The target was a DUF3990 domain-containing protein from Fibrobacter, and the starting design was a 69-residue minibinder. All structures and binding effects were computed rather than measured.

Target sequence: MFSLHEPVVLYHGSFCEVTAPDLERCARYKDFGKGFYLTTDLAQAEAFAKITVRKSIANGTVAHAQNYGIVSHFEYTPRELNVHLFPTSDTNWLHCIVAHRMSGAFSDLIGIYSQYDVIGGKIANDATNITLTNYMTGAYGVMGTKAADNFCISLLLPERLKDQYCFRTTKALEQLKFLKSTRVWM

Starting binder sequence: NSSGETEEQLERRIAELKARLKALFATAKKRAKEEKGADHSGPNPSSIENMTEEEQEEAEEQGIAAVRQ

The two are predicted to dock like this:
């Protein structure tokens, strides 16, 4: 996991170019909360761009004719930011994800995590959405119990997941400088 | 069933699971409608709002299987 203590190029894959990230245009109920999500892995960003196009066509946001995704490239410059990283995908990582995705679950954690400008760690994908949904309905037992948490984590297969960094504040976004965008053909 | 539950007990847990899934998906649909301008969220942080009807059906099937094991 990259520590964000040095300058680095970060990538954002989507159906559209994002030159100036805006928190008011970011969805609220994501793994690490409302924010702009970036990766150090270009291939991961390219894959996410294609997934986002497919899902956006399916939900009517993007025209059926669009056959490409877009990766936006940013130069990150380290500043005095409050950065929280999950080096392991443990119960704390799981509870953070669920607290931000499910209103009322682990709600005390929202206040604790609100202090961070950036949260980084493994990000769920399409397959892990299903697992997290079933955890939240109690299919694996009562949320927060050791048995339910450990079983959920075992099904998420975190070793197959990639890290992302959620930039959650205007101060954090100011450390990103747009470089360029590239198209990723479907 | 590995938990020793009767078929009646399992059927009750499955019905509760289905009800909770329905509530989660209804909430997700409402959130998707409220967040139609959120085009800066990025490609795929995990989100119930992004689940297709096929993925929702798969979640139900896998949840039922987990309860029965």
């Amino acid at each position: 996991m990259f520590s964000l203590h040095e300058p680095v190029v970060l990538y954002h894959g989507s159906f559209c170019e994002v030159t100036a990230p805006d928190l008011e245009r970011c969805a609220r109920y994501k793994d690490f909360g409302k924010g702009f999500y970036l990766t150090t892995d270009l291939a991961q960003a390219e894959a996410f761009a294609k997934i986002t196009v497919r899902k956006s066509i399916a939900n009517g946001t993007v025209a059926h004719a669009q056959n490409y995704g877009i990766v936006s490239h940013f130069e990150y410059t380290p500043r005095e930011l409050n950065v929280h990283l999950f080096p392991t995908s443990d119960t704390n990582w799981l509870h953070c994800i669920v607290a931000h995705r499910m209103s009322g679950a682990f709600s005390d954690l929202i206040g604790i995590y609100s202090q961070y400008d950036v949260i980084g760690g493994k990000i769920a994908n399409d397959a892990t959405n299903i697992t997290l949904t079933n955890y939240m309905t109690g299919a694996y037992g009562v949320m927060g119990t050791k048995a339910a948490d450990n079983f959920c984590i075992s099904l998420l297969l975190p070793e197959r997941l990639k890290d992302q960094y959620c930039f959650r504040t205007t101060k954090a976004l100011e450390q990103l400088k747009f470089l360029k965008s590239t198209r990723v053909w479907m | 069933n590995s938990s020793g539950e009767t078929e009646e007990q399992l059927e009750r847990r499955i019905a509760e699971l289905k009800a909770r899934l329905k509530a989660l998906f209804a909430t997700a649909k409402k959130r998707a409608k409220e967040e139609k301008g959120a085009d800066h969220s990025g490609p795929n942080p995990s989100s119930i709002e992004n689940m297709t009807e096929e993925e929702q059906e798969e979640a139900e099937e896998q949840g039922i299987a987990a309860v029965r094991q």

The binder met the target with two helices and the long loop between them. Its first helix ran from target T137 and A139 toward A27, R28 and Y29. The loop followed target R25 to A27, then passed R101 and N129, and the second helix rested on target I130 and Y140.

## Variant I48F

Putting I48F into the binder left predicted affinity about the same. The loop isoleucine lay against target M136, and phenylalanine kept that contact while also reaching target R101. The extra aromatic surface brought no evident benefit, and isoleucine stayed.

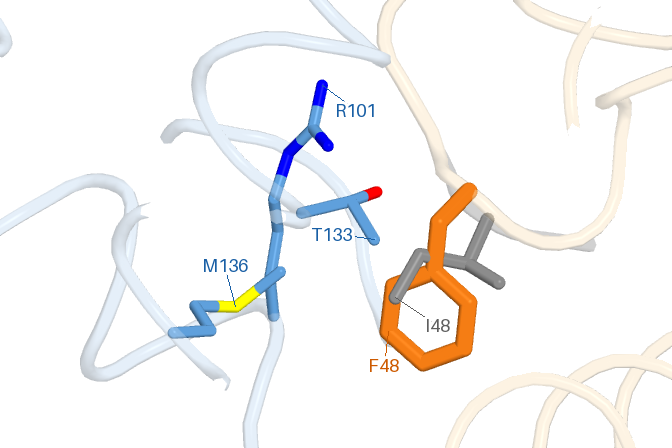
I48F beside target R101, T133 and M136, with the old side chain in gray, the new one in orange and target residues in blue. Throughout, dashed lines are the polar contacts of just the one model drawn; the discussion ignores those that don't recur across predictions.

## Variant E58Q

The E58Q variant and the best design so far were predicted to bind about equally. Both side chains touched target I130 from the second helix, suggesting that this contact did not need a charge. The mutation was not kept.

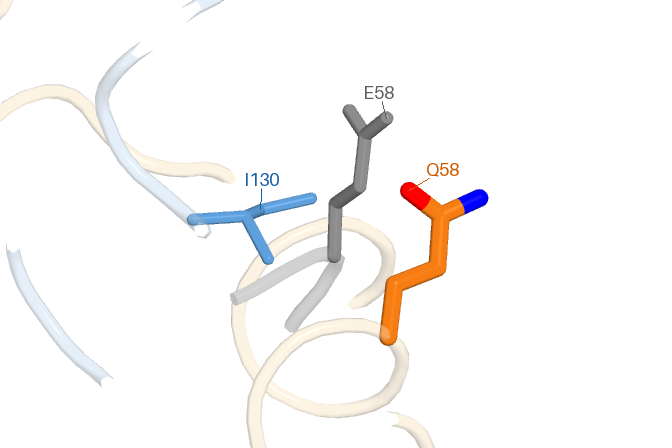
E58Q next to target I130.

## Variant H40F

Checked in silico, H40F looked like a large downgrade and was dropped. The loop histidine had nestled among target V18, P21, D22 and R25, hydrogen-bonding to the backbone of D22 and pairing its own backbone with that of R25. The variant could not be placed reliably, so its contacts were unknown. Phenylalanine cannot hydrogen-bond through its ring, which may have mattered here.

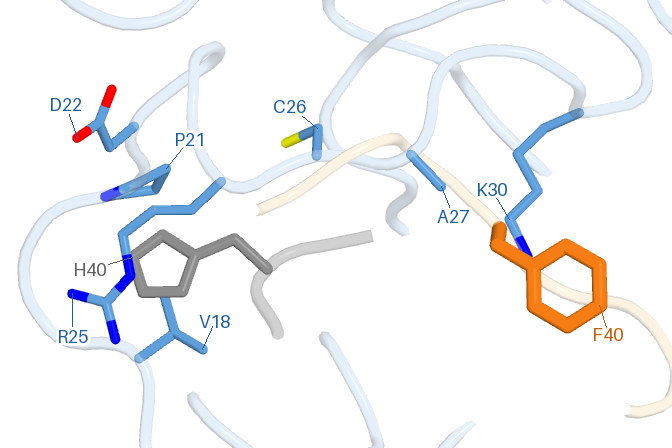
H40F laid onto the earlier design's pose, among target V18, P21, D22, R25, C26, A27 and K30.

## Variant S46H

With S46H in the binder, predicted affinity held roughly steady. The loop serine had hydrogen-bonded to target D31 and R101 and touched A124. Histidine lay against target F48 and A124 to D126, bonded to D126, and reached R101 and N129 through its backbone. These contacts may simply have offset those lost, and serine was retained.

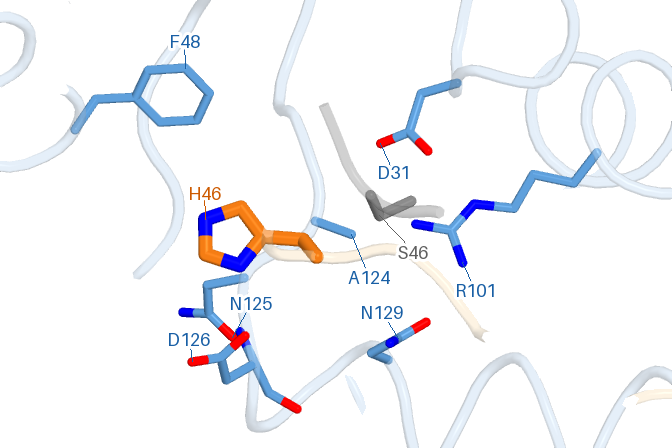
S46H among target D31, F48, R101, A124, N125, D126 and N129.

## Variant R20L

Against the best design so far, R20L made little difference to modelled binding. In the first helix, leucine preserved arginine's packing against target T137 but gave up its hydrogen bond to that residue's backbone. The bond appeared dispensable, though the mutation was not adopted.

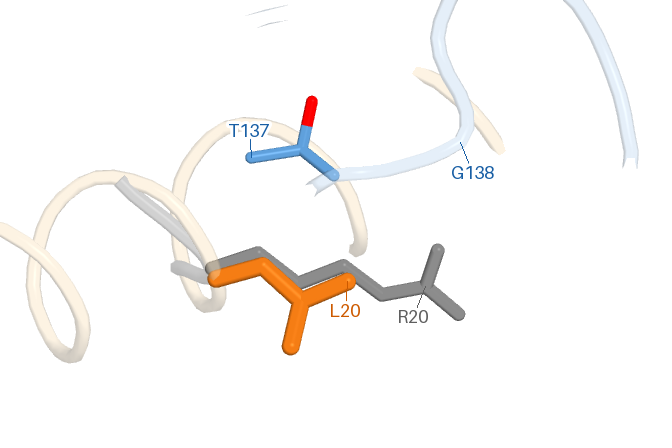
R20L beside target T137 and G138.

## Variant A38S

The computed effect of A38S was essentially neutral. Serine sat against target C26 and A27 just as the loop alanine had, and its hydroxyl added no bond to the target. Alanine remained.

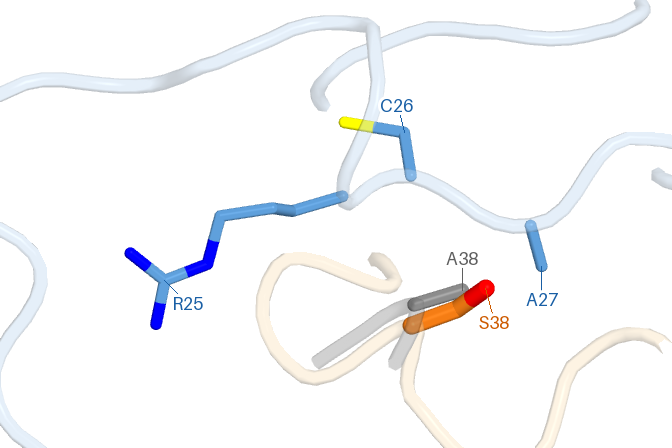
A38S against target R25, C26 and A27.

## Variant S46G

Introducing S46G left predicted affinity largely unchanged. Glycine lost serine's side-chain bonds to target D31 and R101, but its backbone bonded to target R101 and N129, perhaps compensating. The starting design remained the best so far.

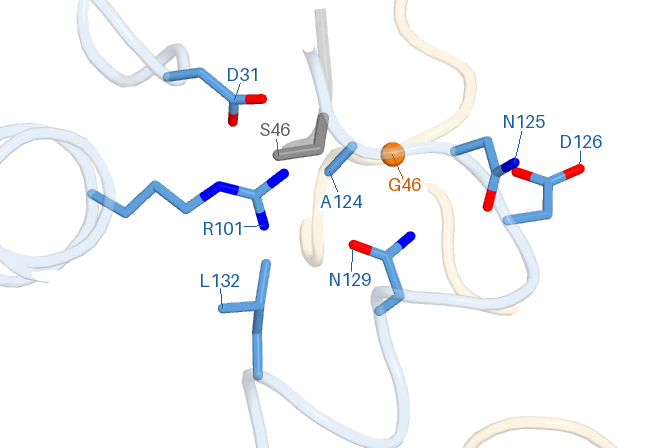
S46G near target D31, R101, A124, N125, D126, N129 and L132.

## Variant E35D

The E35D variant was predicted to bind more tightly than the best design so far. At the end of the first helix, glutamate had touched target A27 and bonded to the backbone of R28. Aspartate lay against target A27, R28 and Y29, bonded to the backbones of the latter two, and formed a salt bridge with R28. Binder E34 also gained bonds to target R28 and Y29. The shorter side chain seemed to position its carboxylate better along this target loop, and E35D was carried forward.

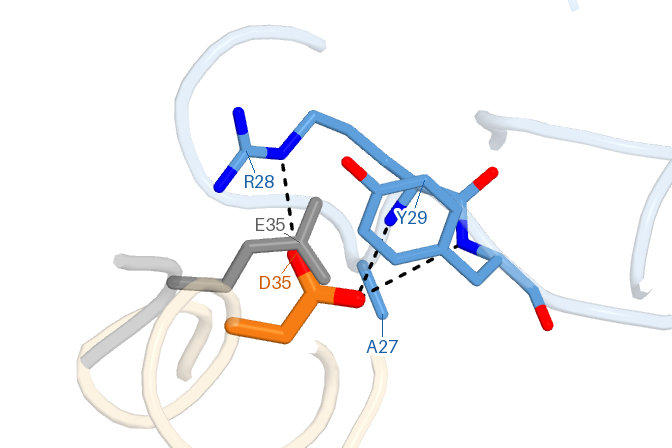
E35D alongside target A27, R28 and Y29.

## Variant R31D

Evaluated computationally, R31D looked like an upgrade. This first-helix arginine had rested on target Y29 and hydrogen-bonded to target S103 and the backbone of R101. Aspartate kept only the Y29 contact. Binder E34 now packed against target Y29 too, while binder D35 lost its salt bridge.

The contacts did not readily explain the gain, although swapping a positive charge for a negative one near target R101 may have helped. The binder carrying E35D and R31D became the best design so far.

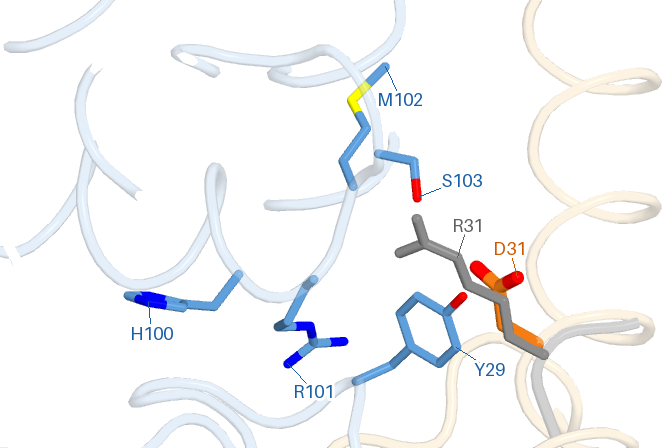
R31D near target Y29, H100, R101, M102 and S103.

## Variant D35H

Placing D35H in the binder lowered predicted affinity sharply. Aspartate had touched target A27 and bonded to the backbones of R28 and Y29, whereas histidine touched and bonded to R28 alone. Binder E34 also lost its hold on target Y29. A bulkier ring was probably a poor substitute for a compact carboxylate at these backbone groups, and aspartate stayed.

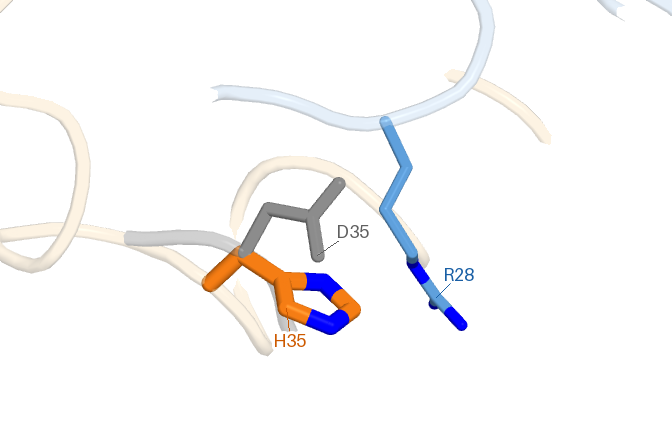
D35H beside target R28, with the old binder laid onto the new pose.

## Variant A38G

Compared with the best design so far, A38G was predicted to bind far more weakly and was set aside. Glycine only grazed target R25 to A27, where alanine had packed against C26 and A27, and binder E34 and D35 lost their bonds to target Y29. Since serine had been tolerated, the position appeared to need at least a small side chain, to fill space or restrain the loop.

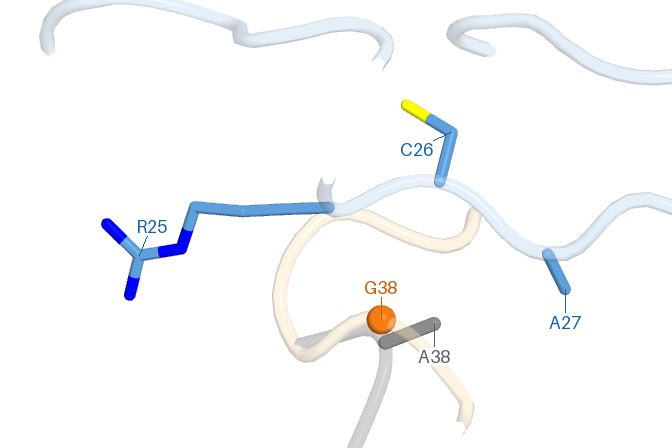
A38G next to target R25, C26 and A27.

## Variant L21A

In the model, L21A came out about even. Shortening this first-helix leucine nearly removed its contact with target T137, while binder L17 gained contacts with target T137 and G138. That neighbor may have made up the difference. Leucine was retained.

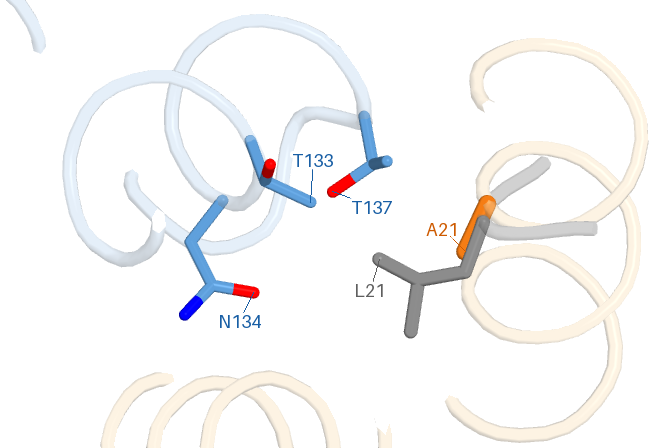
L21A facing target T133, N134 and T137.

## Variant S46G with D31 and D35

When S46G went into the binder carrying D31 and D35, predicted affinity fell. Serine now bonded to target R101 and N129 and lay against A124 and N125, while glycine kept only a backbone bond to R101. Unlike the earlier glycine variant, this one had no bond from position 46 to target N129, which might explain the different outcomes. Serine stayed.

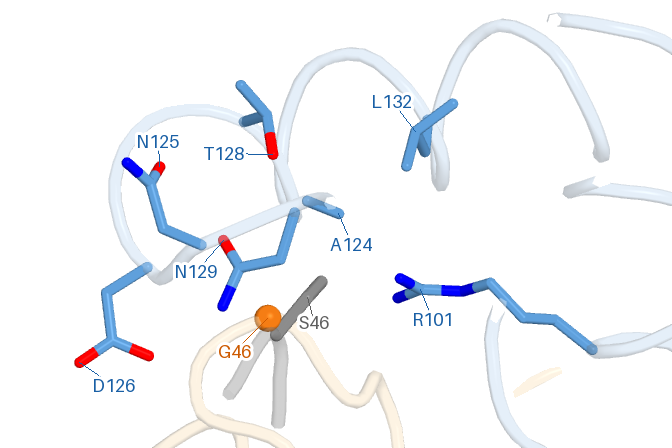
S46G among target R101, A124, N125, D126, T128, N129 and L132.

## Variant D39Q

The D39Q variant fell far below the best design so far in predicted binding. Glutamine preserved the loop's backbone pairing with target R25 but lost aspartate's salt bridge to that arginine and its packing against target F15. Binder H40 also lost a hydrogen bond to target R25. The negative charge probably helped secure this stretch, although side-chain length changed too. The mutation was discarded.

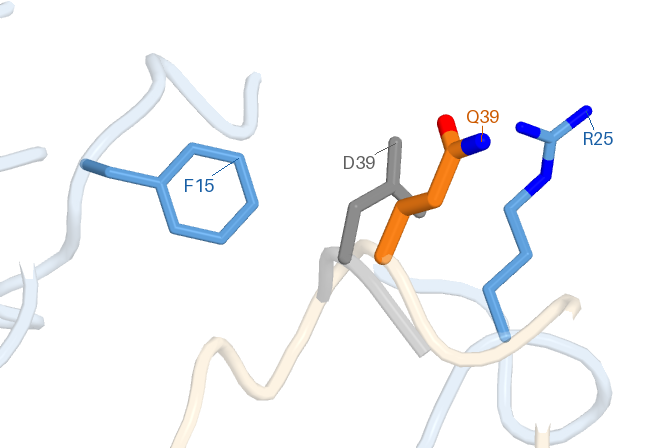
D39Q beside target F15 and R25.

## Variant N44Q

Assessed in silico, N44Q looked like a downgrade. The loop asparagine had bonded to the backbone of target Y29, whereas the longer glutamine touched target K30 and bonded to target D31 instead. Both kept a backbone bond to target K55. The shorter amide appeared to have the more useful reach and was retained.

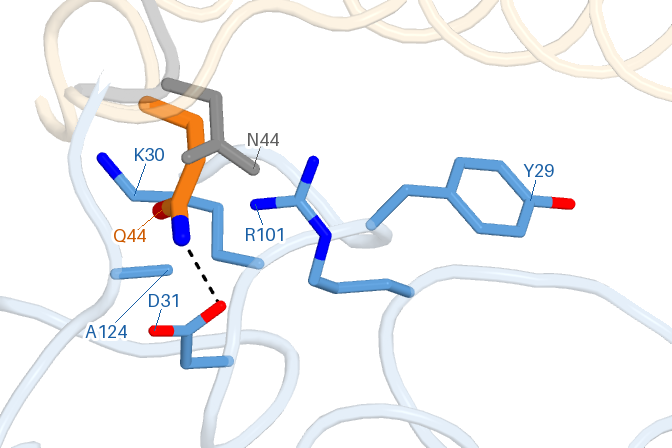
N44Q near target Y29, K30, D31, R101 and A124.

## Variant H40D

Adding H40D to the binder reduced predicted affinity, and it was not kept. Aspartate preserved the bonds to the backbones of target D22 and R25, formed a salt bridge with R25, and gained contacts with target H12 and F36. However, it lost histidine's packing against target P21 and D22. Together with H40F, this suggested that the site preferred a side chain combining a ring with hydrogen-bonding ability.

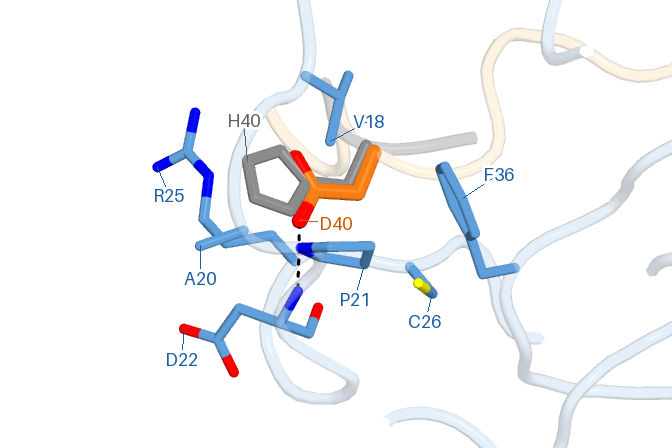
H40D among target V18, A20, P21, D22, R25, C26 and F36.

## The best design overall

The best design carried E35D and R31D. It was predicted to bind far better than the starting design, with a confidently modelled interface.

Final binder sequence: NSSGETEEQLERRIAELKARLKALFATAKKDAKEDKGADHSGPNPSSIENMTEEEQEEAEEQGIAAVRQ

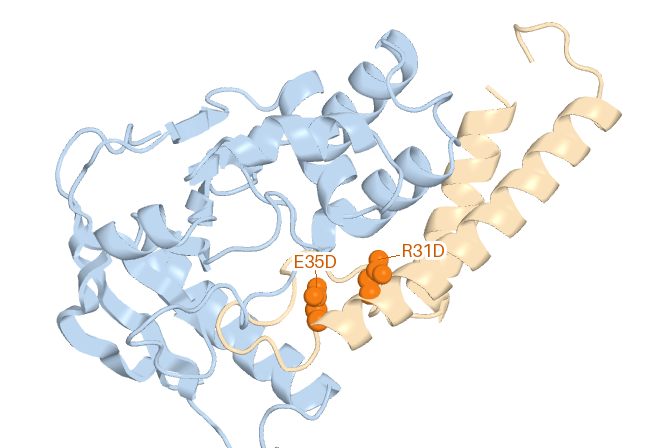
The final complex, with the target in pale blue, the binder in pale orange and the side chains that differ from the start as orange spheres.

## What the predictions favored

The predictions pointed to binder positions 35 to 40, lying along target R25 to Y29, as the heart of the interface. They favored a short acid at 35 for the backbone of target R28 and Y29, a small side chain at 38 against C26 and A27, aspartate at 39 for R25, and histidine at 40 beside P21 and D22. Aspartate was preferred to arginine at binder position 31, as was asparagine to glutamine at 44. In the improved binder, serine at 46 was favored for its bonds to target R101 and N129.

The largest predicted losses came from histidine at 35, glycine at 38, glutamine at 39 and phenylalanine at 40. Aspartate at 40 and, in the improved binder, glycine at 46 were also disfavored. Binder positions 20, 21, 48 and 58 each tolerated the substitution tried. Overall, the predictions favored compact side chains fitted to the target's loop backbone and arginines, and extra contacts alone did not ensure a gain.